The target was acyl-CoA thioester hydrolase from Gammaproteobacteria.

Target sequence: MQNPIHQYDFRVYYEDTDAGGIVYYANYLKFLERARTEWLRSFGIEQHGLLEQNIGFVVKRVEMDYIAAAKFDDVLHVNTQIIELKRASMLFKQQIINSNNISLVSAQIRVACVDLKKMKPIAIPAFILGEISSVI

Starting nanobody, numbered sequentially along its chain: EVQLVESGGGLVQPGGSLRLSCTASGMISEPYIIGWYRQAPGNQRELAATIDSDGTTYYADSVKGRFTISRDKNTVYLQMNSLKPEDTAVYYCHLVYYDEDDYVLGYWGQGTQVTVSS

Modelled complex:
């Protein structure tokens, strides 16, 4: 069946938009990253603690469909779910919808777990796997 | 099919000890990680301790120094000493290993209740 979906909510500010008042396409990547950060935090996993251990998650691949524009002052909902869990990587399915339940962005994002000191892939730590596998 | 059978839970007074065991059956390939998670009512399930196939251990700060995880063949033990009321929870055995394509395979036991109360 389908893995649980985490929701992160925020409002679009002027700084997120271009001269036309719609969100600049690259800024959706920032919204998705914030949502993945809060997804990890929902398991009690804070990235500053991982950084102290030289553990990072780096984006390896982004596939994104821009379905409809977000505008200044919109309230957006970012849905995040894991759809693939591998030894050293995770594949996320993320969606951005507005307050009228209209889909704006659909994305699949692969992140790799890395040793930040050596910049090499490493297995996802056991305590992270335990939290994630509890919902798979 | 992998199965995990837990035992050793029960009621104990503060300061007491319990030893949990978890026996894994089925085909389990190295590397693997096996351990214990706990969940008190109304809380998220949290890691207590793990041991990998190389013998490397990890302990949550809340149990470090009081709990000892060990493994003998296909059985994993959690020796819990100096138990406190806040250790009251259902304790679950958890096994993680990987298939030939590196997909994570995870298995949970049914849980065993540990209650620390006077």
């Amino acid at each position: 069946m389908q893995n649980p979906i985490h929701q992160y909510d925020f409002r679009v500010y002027y700084e997120d938009t271009d001269a036309g008042g719609i969100v600049y396409y690259a800024n959706y990547l920032k919204f998705l990253e914030r949502a993945r950060t809060e997804w990890l935090r929902s398991f009690g996993i804070e990235q500053h603690g991982l950084l102290e251990q030289n553990i990072g998650f780096v984006v390896k691949r982004v596939e994104m469909d821009y379905i409809a524009a977000a505008k200044f002052d919109d309230v957006l909902h970012v849905n995040t779910q894991i759809i693939e869990l591998k030894r050293a990587s995770m594949l996320f399915k993320q969606q951005i919808i507005n307050s009228n339940n209209i889909s704006l962005v659909s994305a699949q994002i692969r992140v790799a777990c890395v040793d930040l000191k050596k910049m090499k892939p490493i297995a996802i730590p056991a305590f992270i796997l335990g939290e994630i596998s509890s919902v798979i | 099919e992998v199965q995990l059978v837990e035992s050793g839970g029960g009621l104990v007074q503060p300061g007491g000890s319990l030893r949990l065991s978890c026996t894994a059956s089925g085909m389990i390939s190295e590397p693997y990680i096996i351990g214990w998670y706990r969940q008190a009512p109304g809380n998220q399930r949290e890691l207590a301790a793990t041991i990998d196939s190389d013998g490397t251990t990890y302990y949550a700060d809340s149990v470090k120094g009081r709990f000892t995880i060990s493994r003998d063949k296909n059985t994993v033990y959690l020796q819990m000493n100096s138990l406190k009321p806040e250790d009251t929870a259902v304790y679950y055995c958890h096994l993680v290993y990987y298939d030939e394509d590196d997909y994570v395979l995870g298995y949970w036991g049914q849980g065993t209740q540990v209650t620390v109360s006077s």

All structures and binding effects here were predicted by a model, and none was measured experimentally.

Once Asp52Ser, Val96Thr and Tyr98Ile were in place, the nanobody was predicted to bind more tightly, and this variant became the working design. In CDR3, Val96 had only grazed target Leu129 and Ser133; threonine packed against both and hydrogen-bonded to Ser133, replacing a bond from binder His94. Ile98 kept the tyrosine's contact with target Arg87 but not Leu129, while Ser52 in CDR2 brushed target Ala126. The new hydroxyl at 96 plausibly helped, though no mutation was tested alone.

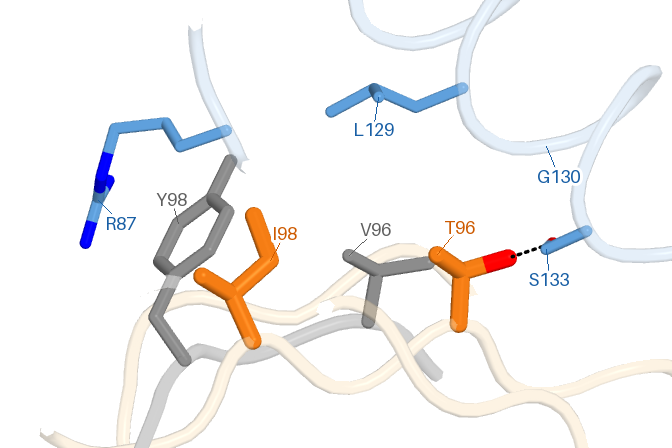
Val96Thr and Tyr98Ile beside target Arg87, Leu129 and Ser133, with old side chains gray, new ones orange and target residues blue. In every panel, a dashed line is a polar contact in that particular model; some don't hold up in repeat predictions, and the text doesn't count them.

Here's my read on Tyr58Phe with Ile98Asp: probably a large loss in predicted affinity. Tyr58 in CDR2 had rested on target Phe127, and Ile98 on target Arg87, but the variant could not be placed reliably. Aspartate might seem a natural partner for arginine, yet nonpolar packing may have mattered more than charge.

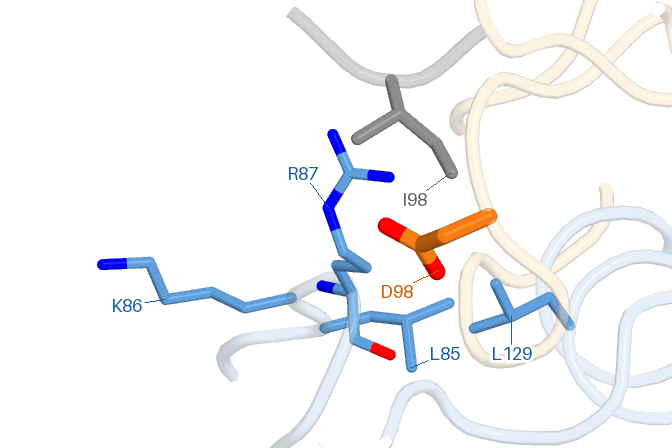
Ile98Asp overlaid on the earlier pose, near target Arg87 and Leu129.

The modelled affinity of the Tyr58Trp, His94Ser, Tyr103Asn and Val104Leu variant seemed far below the working design's. In CDR3, His94 had contacted target Ser133 and Ser134, Tyr103 had lain across target Glu84 and Lys86, and Val104 had paired backbones with target Leu85. No dependable complex emerged, so I could not separate lost packing at 94 and 103 from added bulk elsewhere.

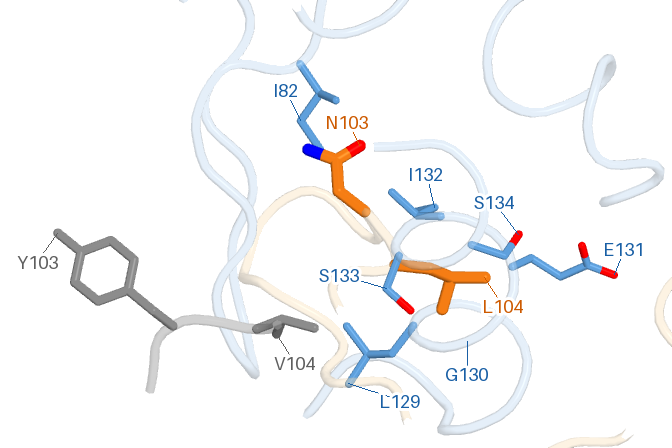
Val104Leu and Tyr103Asn superposed on the earlier pose, with target Ile82 and Leu129 through Ser134.

Against this target, the Ile98Val and Tyr103Met variant was predicted to be a much worse binder than the working design. Val98 still met target Arg87, and Met103 still met target Glu84 and Lys86. Both side chains were smaller, but the unchanged contacts did not explain so large a drop.

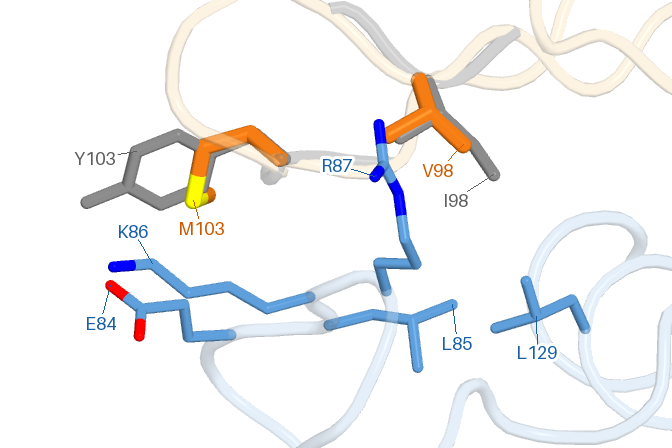
Tyr103Met and Ile98Val with target Glu84, Lys86 and Arg87.

For Tyr103Asp with Val104Ile, the computed call was far worse. The original residues had packed along the target strand from Glu84 to Lys86, and the variant's placement was uncertain. Aspartate would have removed the ring and brought negative charge near target Glu84, although the extra methyl at 104 could also have contributed.

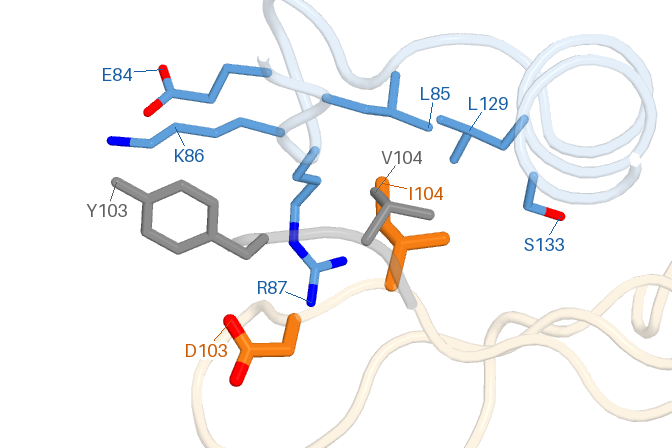
Val104Ile and Tyr103Asp with target Glu84 through Arg87.

With Tyr103Trp and Gly106Ala introduced, the nanobody was expected to bind far more loosely, and no clear binding mode survived. Gly106 in CDR3 had just reached target Ser133. A larger ring over target Glu84 and Lys86, or the loss of glycine's backbone freedom, might have unsettled the loop.

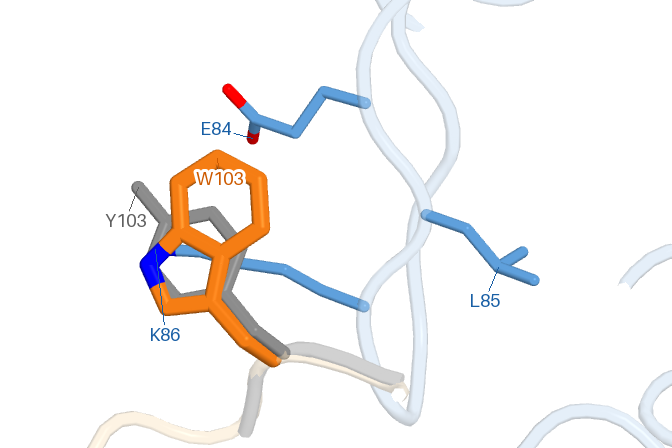
Tyr103Trp with target Glu84, Leu85 and Lys86.

My read on Glu30Asp, Thr57Ile, Tyr58His and Val104Ala was a probable gain in predicted affinity, and all four were carried forward. Ala104 kept the backbone bond and packing with target Leu85, and traded target Lys86 for Leu129, which binder Thr96 released. His58 preserved the ring contact with target Phe127, while positions 30 and 57 had no lasting contacts. A small side chain may have fitted better between the target leucines, but the credit belonged to the set.

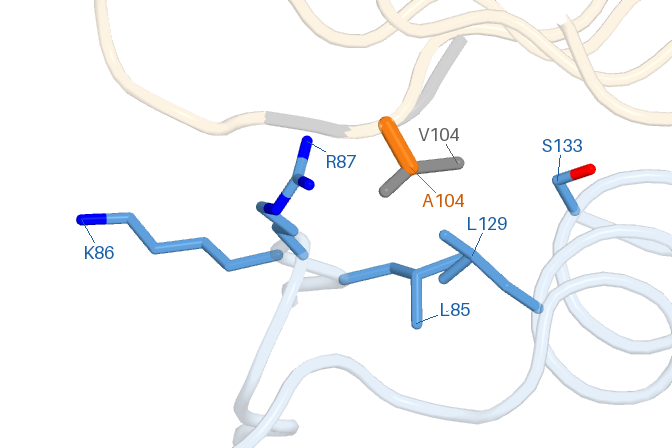
Val104Ala with target Leu85, Lys86 and Leu129.

The next round brought His94Phe, Asp102Gln, Tyr103Leu and Ala104Lys, and computed affinity appeared far lower than the working design's. Asp102 in CDR3 had packed against target Arg87 and bonded to its backbone. Without a trustworthy structure, I could only suspect that a long, charged lysine sat badly where Ala104 had met target Leu85 and Leu129.

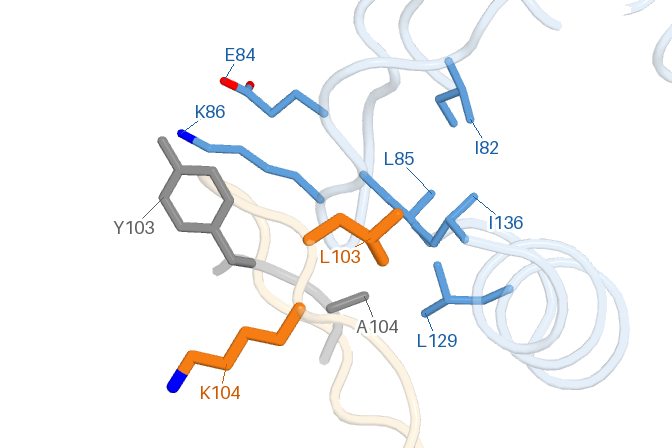
Tyr103Leu and Ala104Lys laid onto the earlier pose, with target Glu84, Leu85, Lys86 and Leu129.

The Ile34Met, His58Tyr and Tyr97Leu variant was modelled as a worse binder of the target than the working design. Tyrosine at 58 contacted target Phe127 as histidine had, and neither 34 in CDR1 nor 97 in CDR3 engaged the target steadily before or after. The contacts left this loss unexplained.

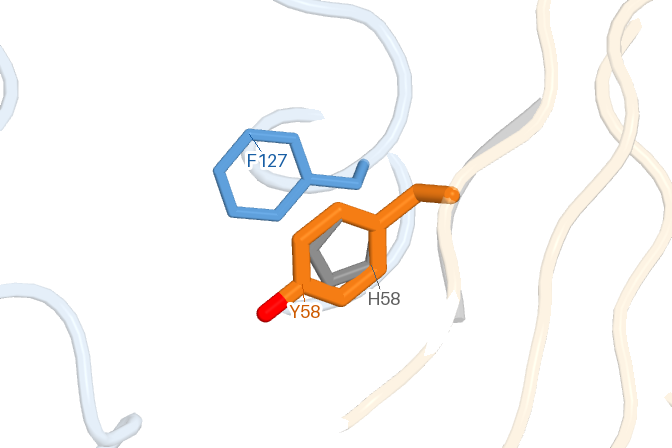
His58Tyr beside target Phe127.

On His58Tyr with Ile98Thr, the prediction was far worse, with no settled pose. His58 had lain against target Phe127 and Ile98 against target Arg87. Since earlier complexes had accommodated Tyr58, I suspected the shorter, more polar threonine more.

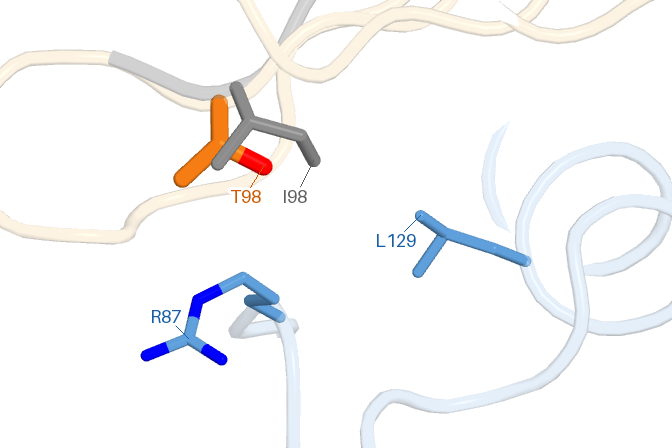
Ile98Thr with target Arg87 and Leu129.

Once Ile33Ala, Asp101Pro and Asp102Ser were made, predicted binding was much looser and the arrangement unresolved. Ile33 in CDR1 had covered target Ala126 and Leu129, while the CDR3 aspartates had lain by target Lys86 and Arg87. Alanine could have cost hydrophobic packing, and proline could have distorted the neighbouring backbone pairing.

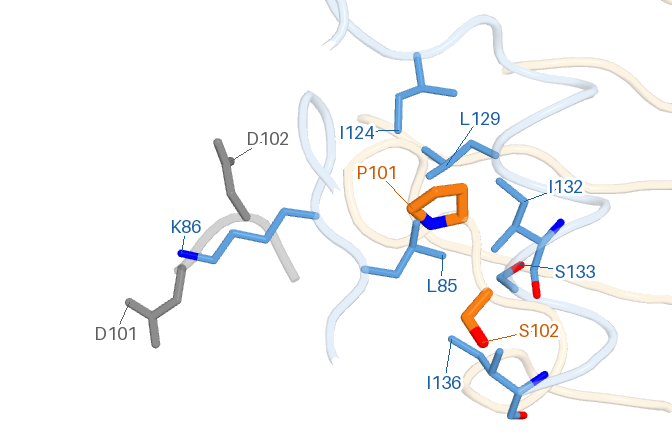
Asp102Ser and Asp101Pro overlaid on the earlier pose, with target Leu85, Lys86, Leu129 and Ser133.

I read Ile33Glu, His58Glu and Asp101Tyr as probably a large loss in modelled affinity. Glu33 kept target Ala126 but lost Leu129, Glu58 left target Phe127, and Tyr101 only skimmed target Lys86, as aspartate had. Binder Tyr32 and Tyr103 gained interactions, but Tyr37, Leu47 and Thr96 lost some along the target helix. Carboxylates presumably suited that helix's nonpolar patch poorly.

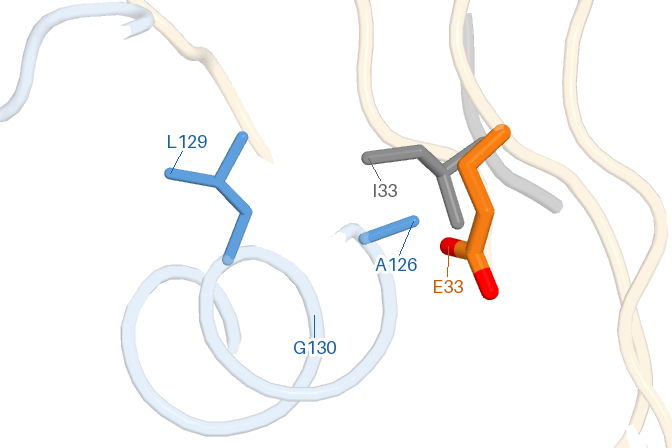
Ile33Glu with target Ala126, Leu129 and Gly130.

With Ile98Ser and Ala104Thr, expected affinity seemed to fall far below the working design's, and no convincing complex formed. Both mutations put hydroxyls where nonpolar side chains had packed, against target Arg87 for 98 and target Leu85 and Leu129 for 104. Either could have been responsible.

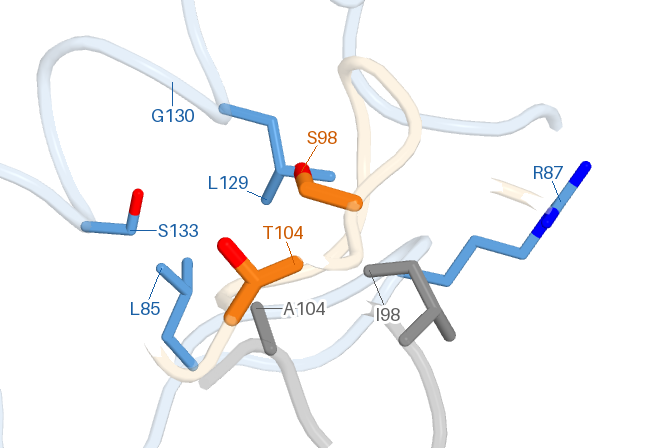
Ala104Thr and Ile98Ser superposed on the earlier pose, with target Leu85, Arg87 and Leu129.

The Ile28Thr and Thr56Asp variant was predicted to be a better binder than the working design, and replaced it. Neither position, in CDR1 and CDR2 respectively, held a steady target contact before or after. Binder Tyr32, however, now packed against target Arg87 and Leu129, so the effect may have been indirect, through loop shape.

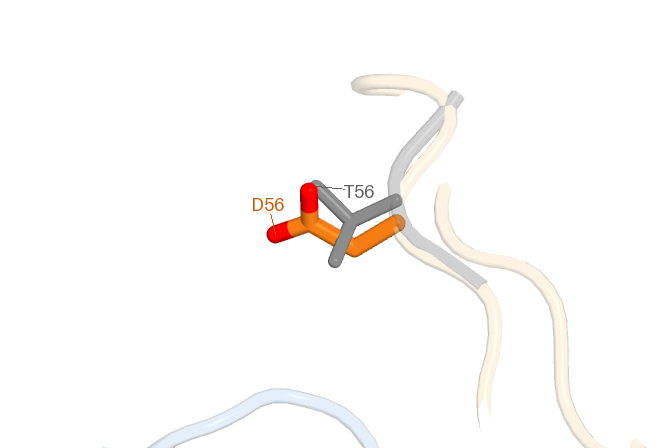
Thr56Asp, with no target residue near enough to draw.

For Tyr32Phe, Ser52Lys, Asp102Ser and Tyr103Asp, the computed verdict was far worse, and the pose doubtful. Asp102 had been salt-bridged to target Arg87 and Tyr103 hydrogen-bonded to target Glu84, and the mutations removed the groups involved. The changes at 32, by target Arg87 and Leu129, and at 52, by target Ala126, could have added to the cost.

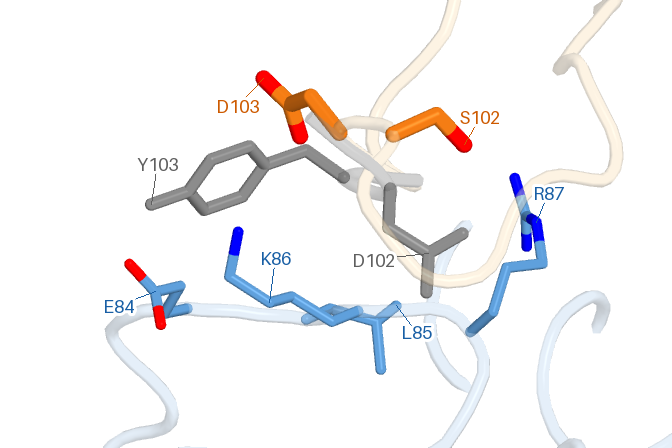
Tyr103Asp and Asp102Ser with target Glu84 through Arg87.

With Ser52Gly, Asp101Glu and Tyr103Leu in place, the nanobody was predicted to bind about as before, so the working design stood. Positions 52 and 101 still grazed target Ala126 and Lys86. Leu103 lost the hydrogen bond but kept the packing on target Glu84 and Lys86, suggesting that a ring was not essential. Binder Asp102 also lost its backbone bond to target Arg87, and binder Ala104 its contact with target Leu129, at no evident net cost.

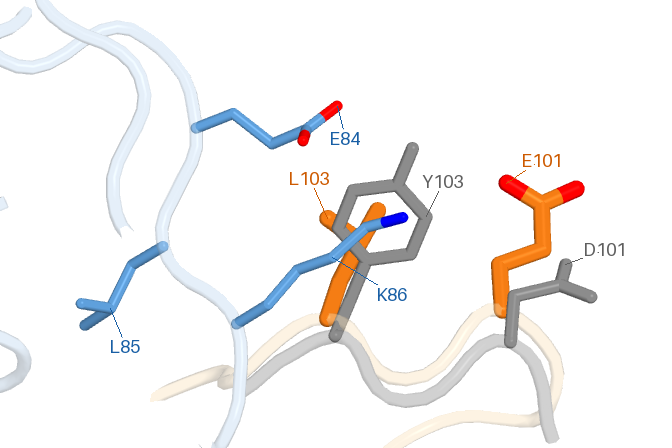
Tyr103Leu and Asp101Glu with target Glu84, Leu85 and Lys86.

My read on Pro31Arg with Tyr97Leu was a probable gain in computed affinity, and both were kept. Pro31 in CDR1 had made no stable contact, whereas Arg31 sat near the like charge of target Arg87. Binder Tyr32 lost its packing on the target, and position 97 stayed uninvolved. These contacts did not account for the gain, and Tyr97Leu had earlier been part of a losing set.

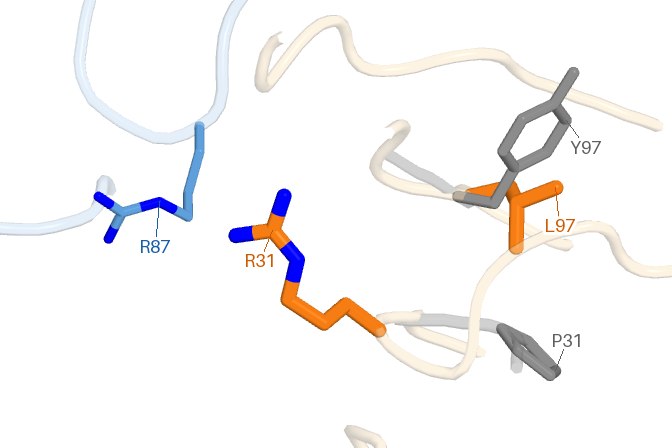
Pro31Arg and Tyr97Leu with target Arg87, the old binder laid onto the new pose.

On Thr50Ser, Asp56Asn and Thr96Pro, the predicted call was far worse, with no reliable placement. In CDR2, Thr50 had packed against target Phe127 and Asp56 had brushed target Ala126. Proline at 96 removed the hydroxyl that bonded to target Ser133 and may have strained the base of CDR3, making it my main, though unproven, suspect.

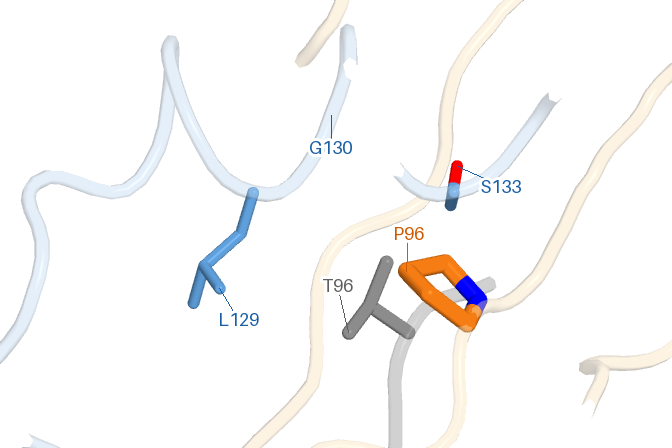
Thr96Pro with target Leu129, Gly130 and Ser133.

The best design overall came from the Pro31Arg and Tyr97Leu round and was predicted to bind far better than the start. It also carried Ile28Thr, Glu30Asp, Asp52Ser, Thr56Asp, Thr57Ile, Tyr58His, Val96Thr, Tyr98Ile and Val104Ala, and its interface was modelled with confidence.

Final sequence: EVQLVESGGGLVQPGGSLRLSCTASGMTSDRYIIGWYRQAPGNQRELAATISSDGDIHYADSVKGRFTISRDKNTVYLQMNSLKPEDTAVYYCHLTLIDEDDYALGYWGQGTQVTVSS

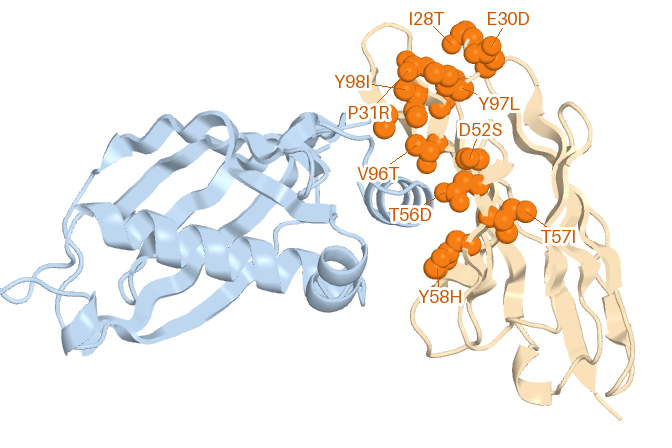
The final complex, with the target pale blue, the binder pale orange and side chains differing from the start as orange spheres.

The predictions favored a binder that held both the target's Glu84 to Arg87 stretch and its helical Ala126 to Ser134 surface. Along the first, binder residues 102 and 104 paired backbones with target Arg87 and Leu85. The preferred side chains were isoleucine at 98, a salt-bridging aspartate at 102, tyrosine or possibly leucine at 103, and something small and nonpolar at 104.

Along the helix, they favored hydrophobic Ile33 over target Ala126 and Leu129, Thr50 and a ring such as His58 against target Phe127, and the Thr96 hydroxyl at target Ser133. Binder His94 and framework Tyr37, Leu47 and Trp108 completed that surface.

Since mutations always came in groups, the cautions remained inferences. The predictions argued against acidic residues at binder positions 33, 58 and 103, smaller or polar ones at 98, bulky or polar ones at 104, losing the aspartate at 102, and proline at 96 or 101.